Student: A lysine stands out in this largely uncharged site on our target, a stress-response A/B barrel domain-containing protein from Actinomycetes.

The target sequence is: MFNHVGHLTLALGTTDDQVEAILSGLLALPGQIHGLVEAEVVRDAGLTDGNATLRFHMRFDSEEAWRVYGKHPAHVAVVTEHIAPVLGSKAFVQYDDAAVRRGFATTPE

The starting nanobody is: EVQLLESGGGEVQPGGSLRLSCAASGFTVSDNAMSWYRQAPGKQREWVSVILSDGETYYAESVKGRFTISRDNAKNTLYLQMSSLRAEDTAVYYCARRHVKNYKQRSNSWGQGTLVTVKP

How do they meet?

Tutor: That lysine, K90, forms salt bridges with the binder's D54 and E56. Nearby, binder W47, L52, Y58 and R98 cover the target loop from A84 to L87, while binder H99 reaches target L12. Numbering is sequential along each chain. All structures and outcomes here are computational predictions, assessed at the interface rather than measured.

Student: What does L52F do in CDR2?

Tutor: It is predicted to impair binding. Leucine rests against target L87 and K90, whereas phenylalanine keeps only L87, and binder A33 loses target G88. The ring may fit this space poorly, so leucine stays.

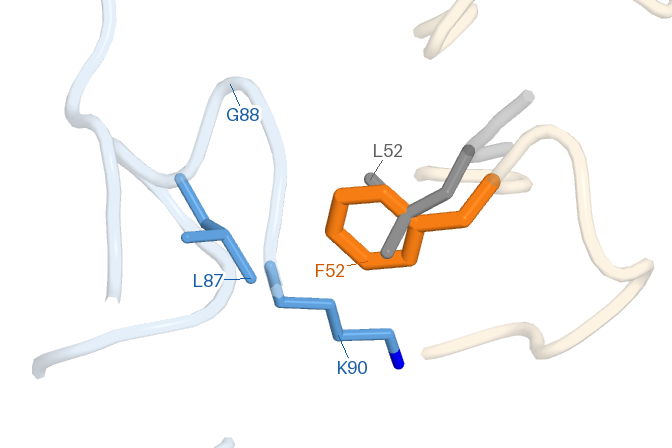
L52F beside target L87, G88 and K90, with the old side chain gray, the new one orange and target residues blue. Dashes in these pictures mark polar contacts in a single prediction; the discussion ignores those that don't recur across predictions.

Student: And N102G, in CDR3?

Tutor: This step comes out ahead in the prediction. Asparagine has no stable target contact, and glycine only grazes target G50, so contacts explain little. Glycine may let the loop bend more comfortably. This design becomes the parent, the one further substitutions build on and are compared with.

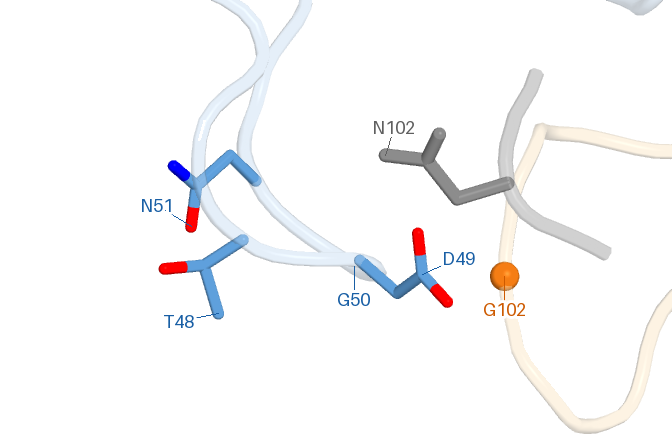
N102G near target T48, D49, G50 and N51.

Student: How does A33S in CDR1 fare?

Tutor: The predicted effect is strongly negative. Serine lies against target G88, as alanine does, and adds a hydrogen bond to its backbone. That bond may not repay the cost of stripping water from the hydroxyl.

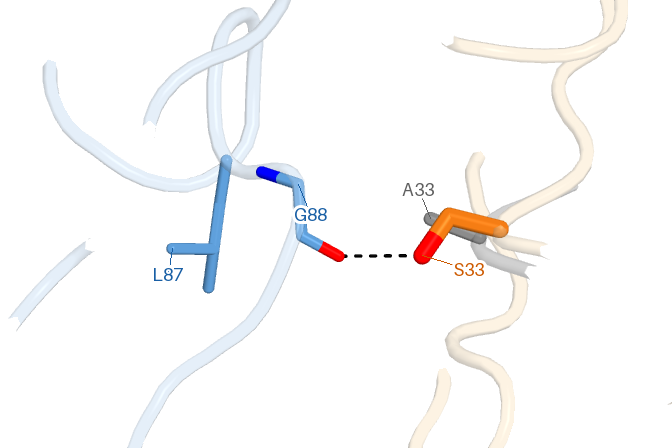
A33S with target L87 and G88.

Student: What about R98E in CDR3?

Tutor: It is computed to be highly unfavorable. Arginine presses against target A11, P85 and V86 and hydrogen-bonds to the backbone of A84, P85 and L87. With glutamate, no reliable bound arrangement emerges. A shorter, acidic side chain cannot donate hydrogen bonds to backbone carbonyls, so an anchor is probably lost.

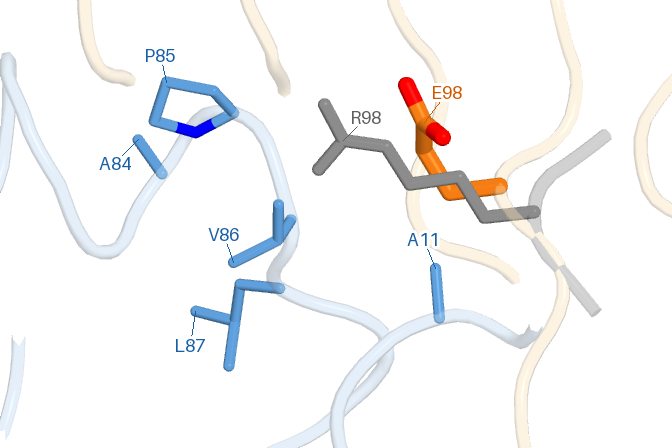
R98E with target A11 and A84 through L87.

Student: What happens with Y59L in CDR2?

Tutor: Predicted binding is essentially unchanged. Either residue only brushes target T80, suggesting a peripheral position. The parent keeps tyrosine.

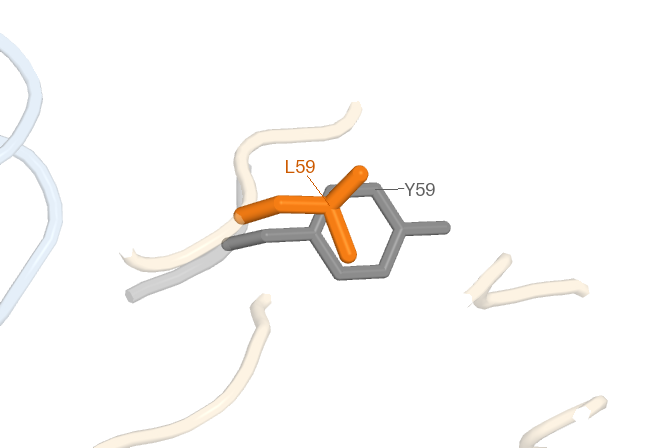
Y59L, with no target residue close enough to draw.

Student: How about A33Y?

Tutor: That variant is predicted to bind much more weakly. Tyrosine extends beyond target G88 to L87 and S89 and hydrogen-bonds to the K90 backbone. However, binder L52 loses its contacts with L87 and K90, and binder D54 loses its salt bridge. The large ring seems to displace its neighbors.

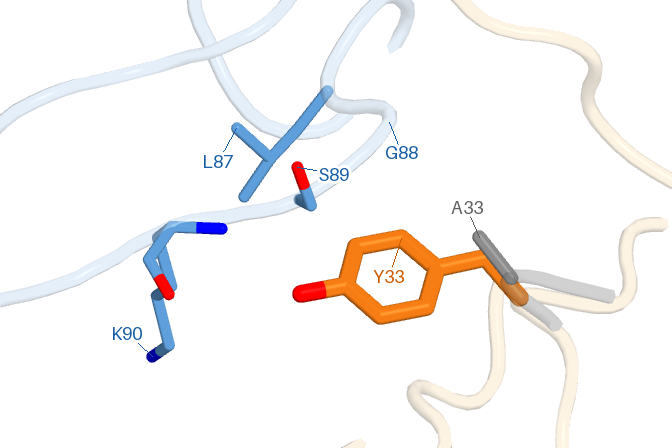
A33Y alongside target L87, G88, S89 and K90.

Student: What does S107H do in CDR3?

Tutor: It comes out about level in the prediction. Serine has no persistent target contact, and histidine just skims target L12, apparently too lightly to matter. Serine stays.

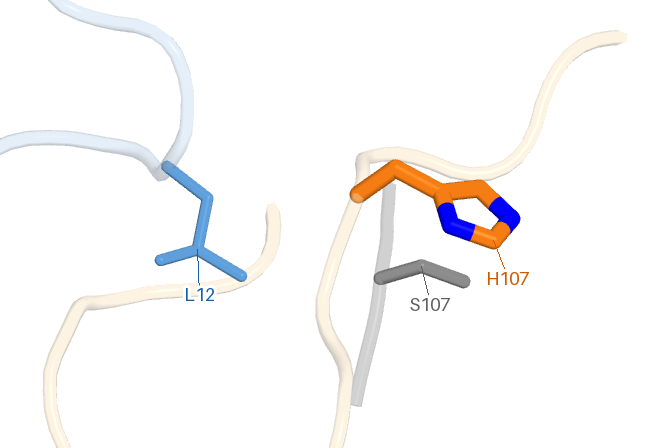
S107H near target L12.

Student: And V50N in CDR2?

Tutor: This step falls far behind in the prediction. Valine hardly reaches target A84, while asparagine hydrogen-bonds to its backbone. Binder Y58 also gains contact with target L87, and binder K101 a backbone hydrogen bond with target L10, but binder R98 no longer packs against target P85. That loss, or the cost of burying an amide, may outweigh the gains.

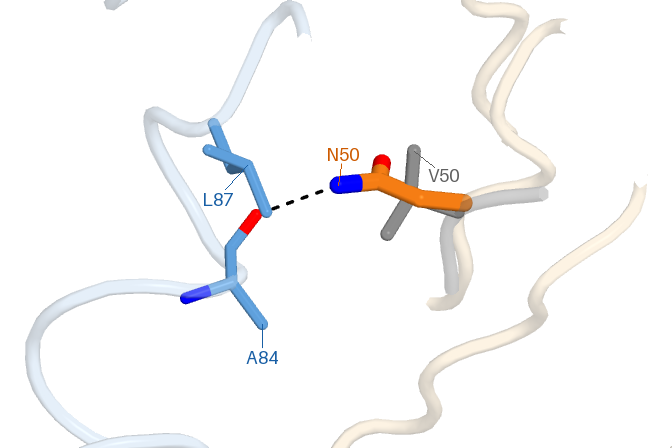
V50N with target A84 and L87.

Student: What about V50F at the same position?

Tutor: It too is computed to be very unfavorable. Valine's light touch on target A84 gives way to a complex that cannot be modelled with confidence, so any explanation is tentative. Together, these substitutions suggest a space suited to a compact, nonpolar side chain.

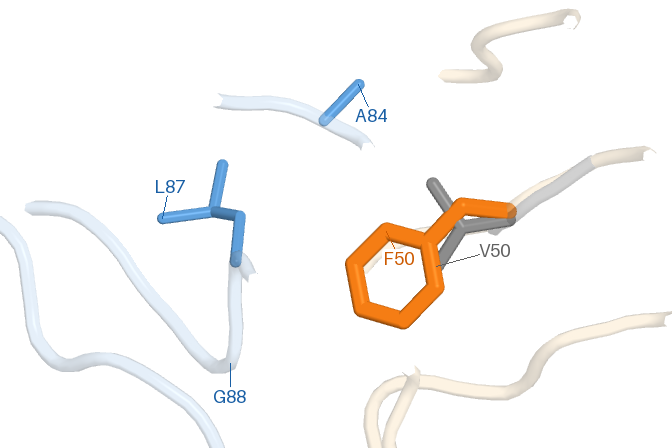
V50F laid onto the parent's pose, with target A84, L87 and G88.

Student: How does A33D turn out?

Tutor: It is predicted to impair binding severely. Alanine sits against target G88, but with aspartate the binder's placement is uncertain. Serine, tyrosine and aspartate are all larger and more polar than alanine, so a close approach to this glycine probably needs something tiny and nonpolar.

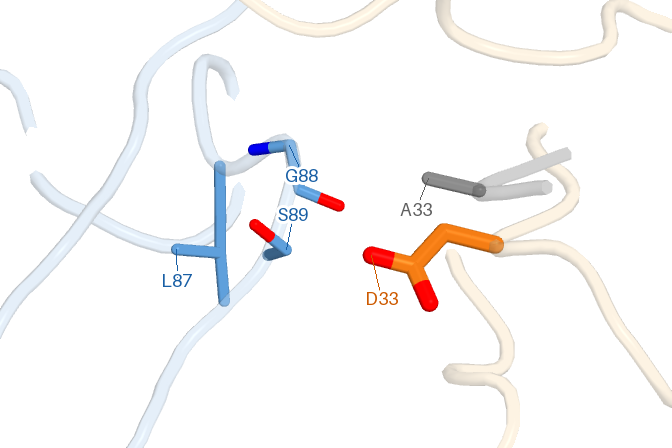
A33D with target L87, G88 and S89.

Student: And L52V?

Tutor: The predicted effect is negative. Valine retains target L87 but loses K90, and binder H99 stops packing against target L12. Both phenylalanine and valine give up the K90 contact, suggesting that leucine has the reach and shape to span L87 and K90.

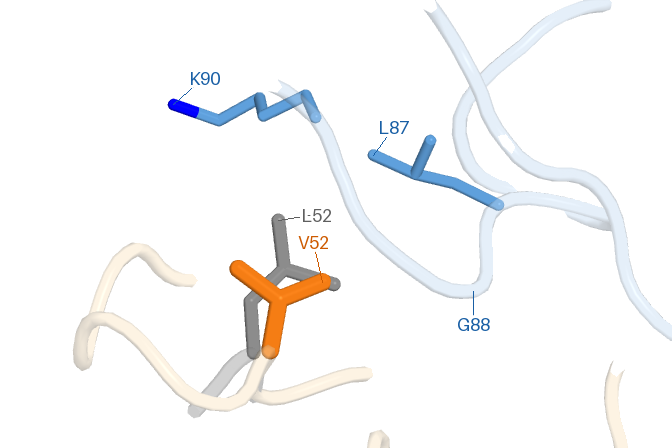
L52V beside target L87, G88 and K90.

Student: What does Y58T do in CDR2?

Tutor: The variant is predicted to bind far more weakly. Tyrosine covers target V79 and A84, while threonine reaches only A84. The shorter side chain likely leaves the nonpolar surface of V79, on the helix, uncovered.

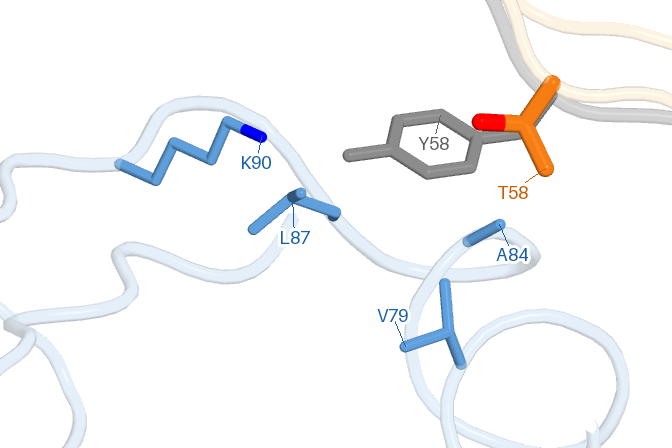
Y58T with target V79, A84, L87 and K90.

Student: How about H99N in CDR3?

Tutor: This substitution is predicted to improve binding, and it joins N102G in the parent. The backbone-to-backbone hydrogen bond with target L12 survives, while histidine's packing against that leucine disappears. The contacts do not explain the gain, though they show how a main-chain bond can outlast a change of side chain.

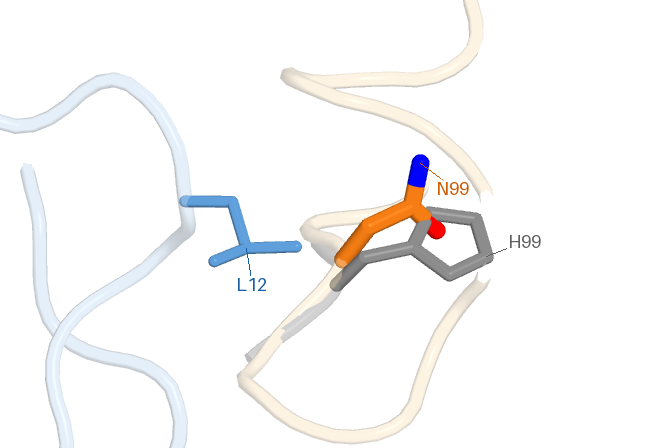
H99N next to target L12.

Student: What happens with E56R in CDR2?

Tutor: It comes out far behind in the prediction. Glutamate's salt bridge with target K90 is replaced by a positive charge close to that lysine, and binder D54 loses its bridge too. Binder Y58 gains a hydrogen bond to K90, apparently too little to offset the repulsion and lost pairing.

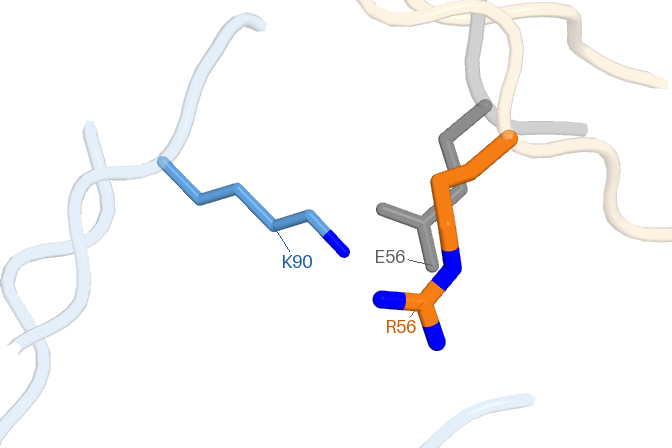
E56R beside target K90.

Student: And Y58V?

Tutor: It is computed to be unfavorable. Valine keeps target A84 and trades V79 for T80. That new contact may be why the setback is milder than with threonine, but both replacements lose V79, which points to the value of tyrosine's reach.

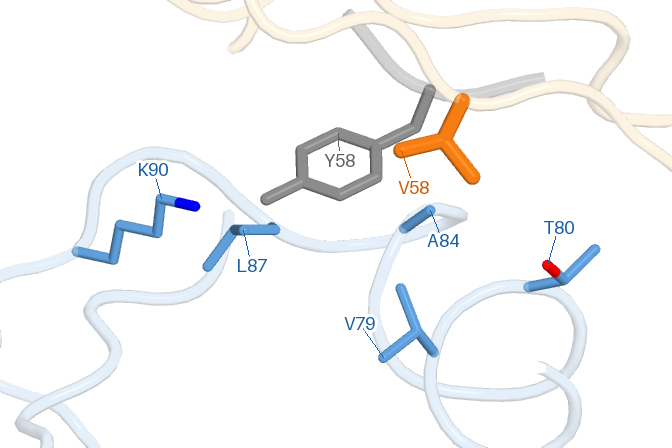
Y58V with target V79, T80, A84, L87 and K90.

Student: How does Y59F fare?

Tutor: The predicted effect is about neutral. Phenylalanine makes the same glancing contact with target T80 as tyrosine. Given the leucine result, neither hydroxyl nor ring seems important here, and the parent is unchanged.

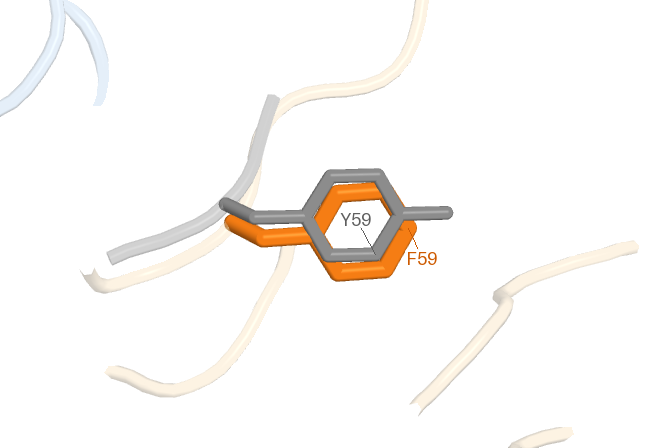
Y59F, with no target residue near enough to show.

Student: What about E56D?

Tutor: This variant is predicted to bind more tightly and becomes the parent. Aspartate preserves the salt bridge with target K90 and also packs against it. The shorter side chain may hold the same charge more snugly, with less flexibility to lose on binding.

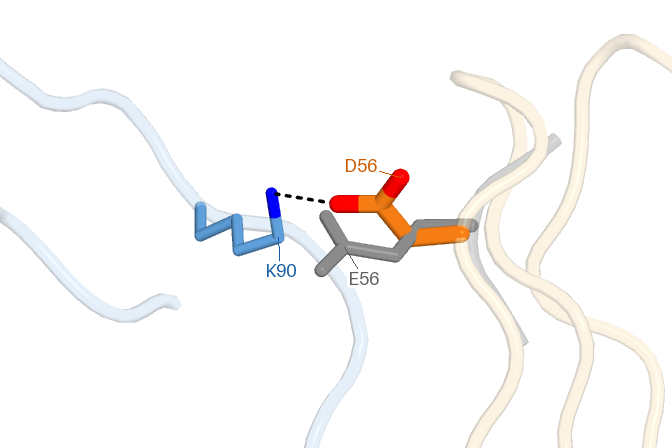
E56D beside target K90.

Student: Which design is best overall?

Tutor: The one carrying E56D, H99N and N102G. It comes out far ahead of the start in the prediction, with a confidently modelled interface. In its framework, Y37 hydrogen-bonds to the backbone of target P85, and W47 lies against target T80, A84 and P85.

Its sequence is: EVQLLESGGGEVQPGGSLRLSCAASGFTVSDNAMSWYRQAPGKQREWVSVILSDGDTYYAESVKGRFTISRDNAKNTLYLQMSSLRAEDTAVYYCARRNVKGYKQRSNSWGQGTLVTVKP

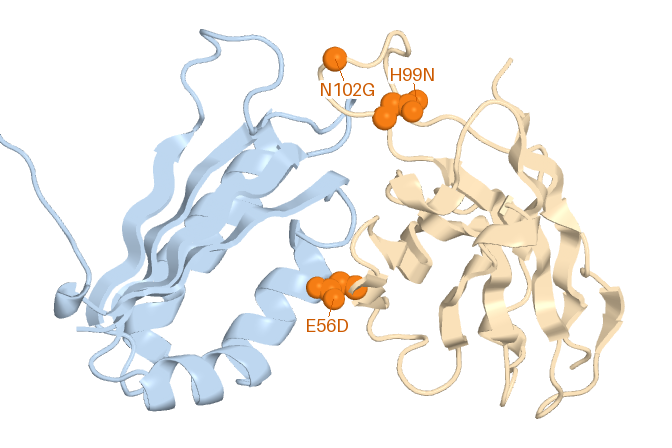
The whole final complex, with the target pale blue, the binder pale orange and side chains that differ from the start as orange spheres.

Student: So what does this target want from a binder?

Tutor: The predictions favor acidic residues at binder positions 54 and 56 around target K90, with aspartate preferred at 56, and arginine at 98 to grip the backbone of the target's A84 to L87 loop. They favor well-fitted packing too: leucine at 52 across target L87 and K90, tyrosine at 58 reaching target V79, alanine at 33 against target G88, and compact valine at 50.

In CDR3, they prefer asparagine at 99, whose backbone pairs with target L12, and glycine at 102. Binder positions 59 and 107 tolerate the substitutions tried. The predictions argue against reversing the charge at 56 or 98, shortening 58, reshaping 52, or putting bulky or polar groups at 33 or 50, even when these add a hydrogen bond.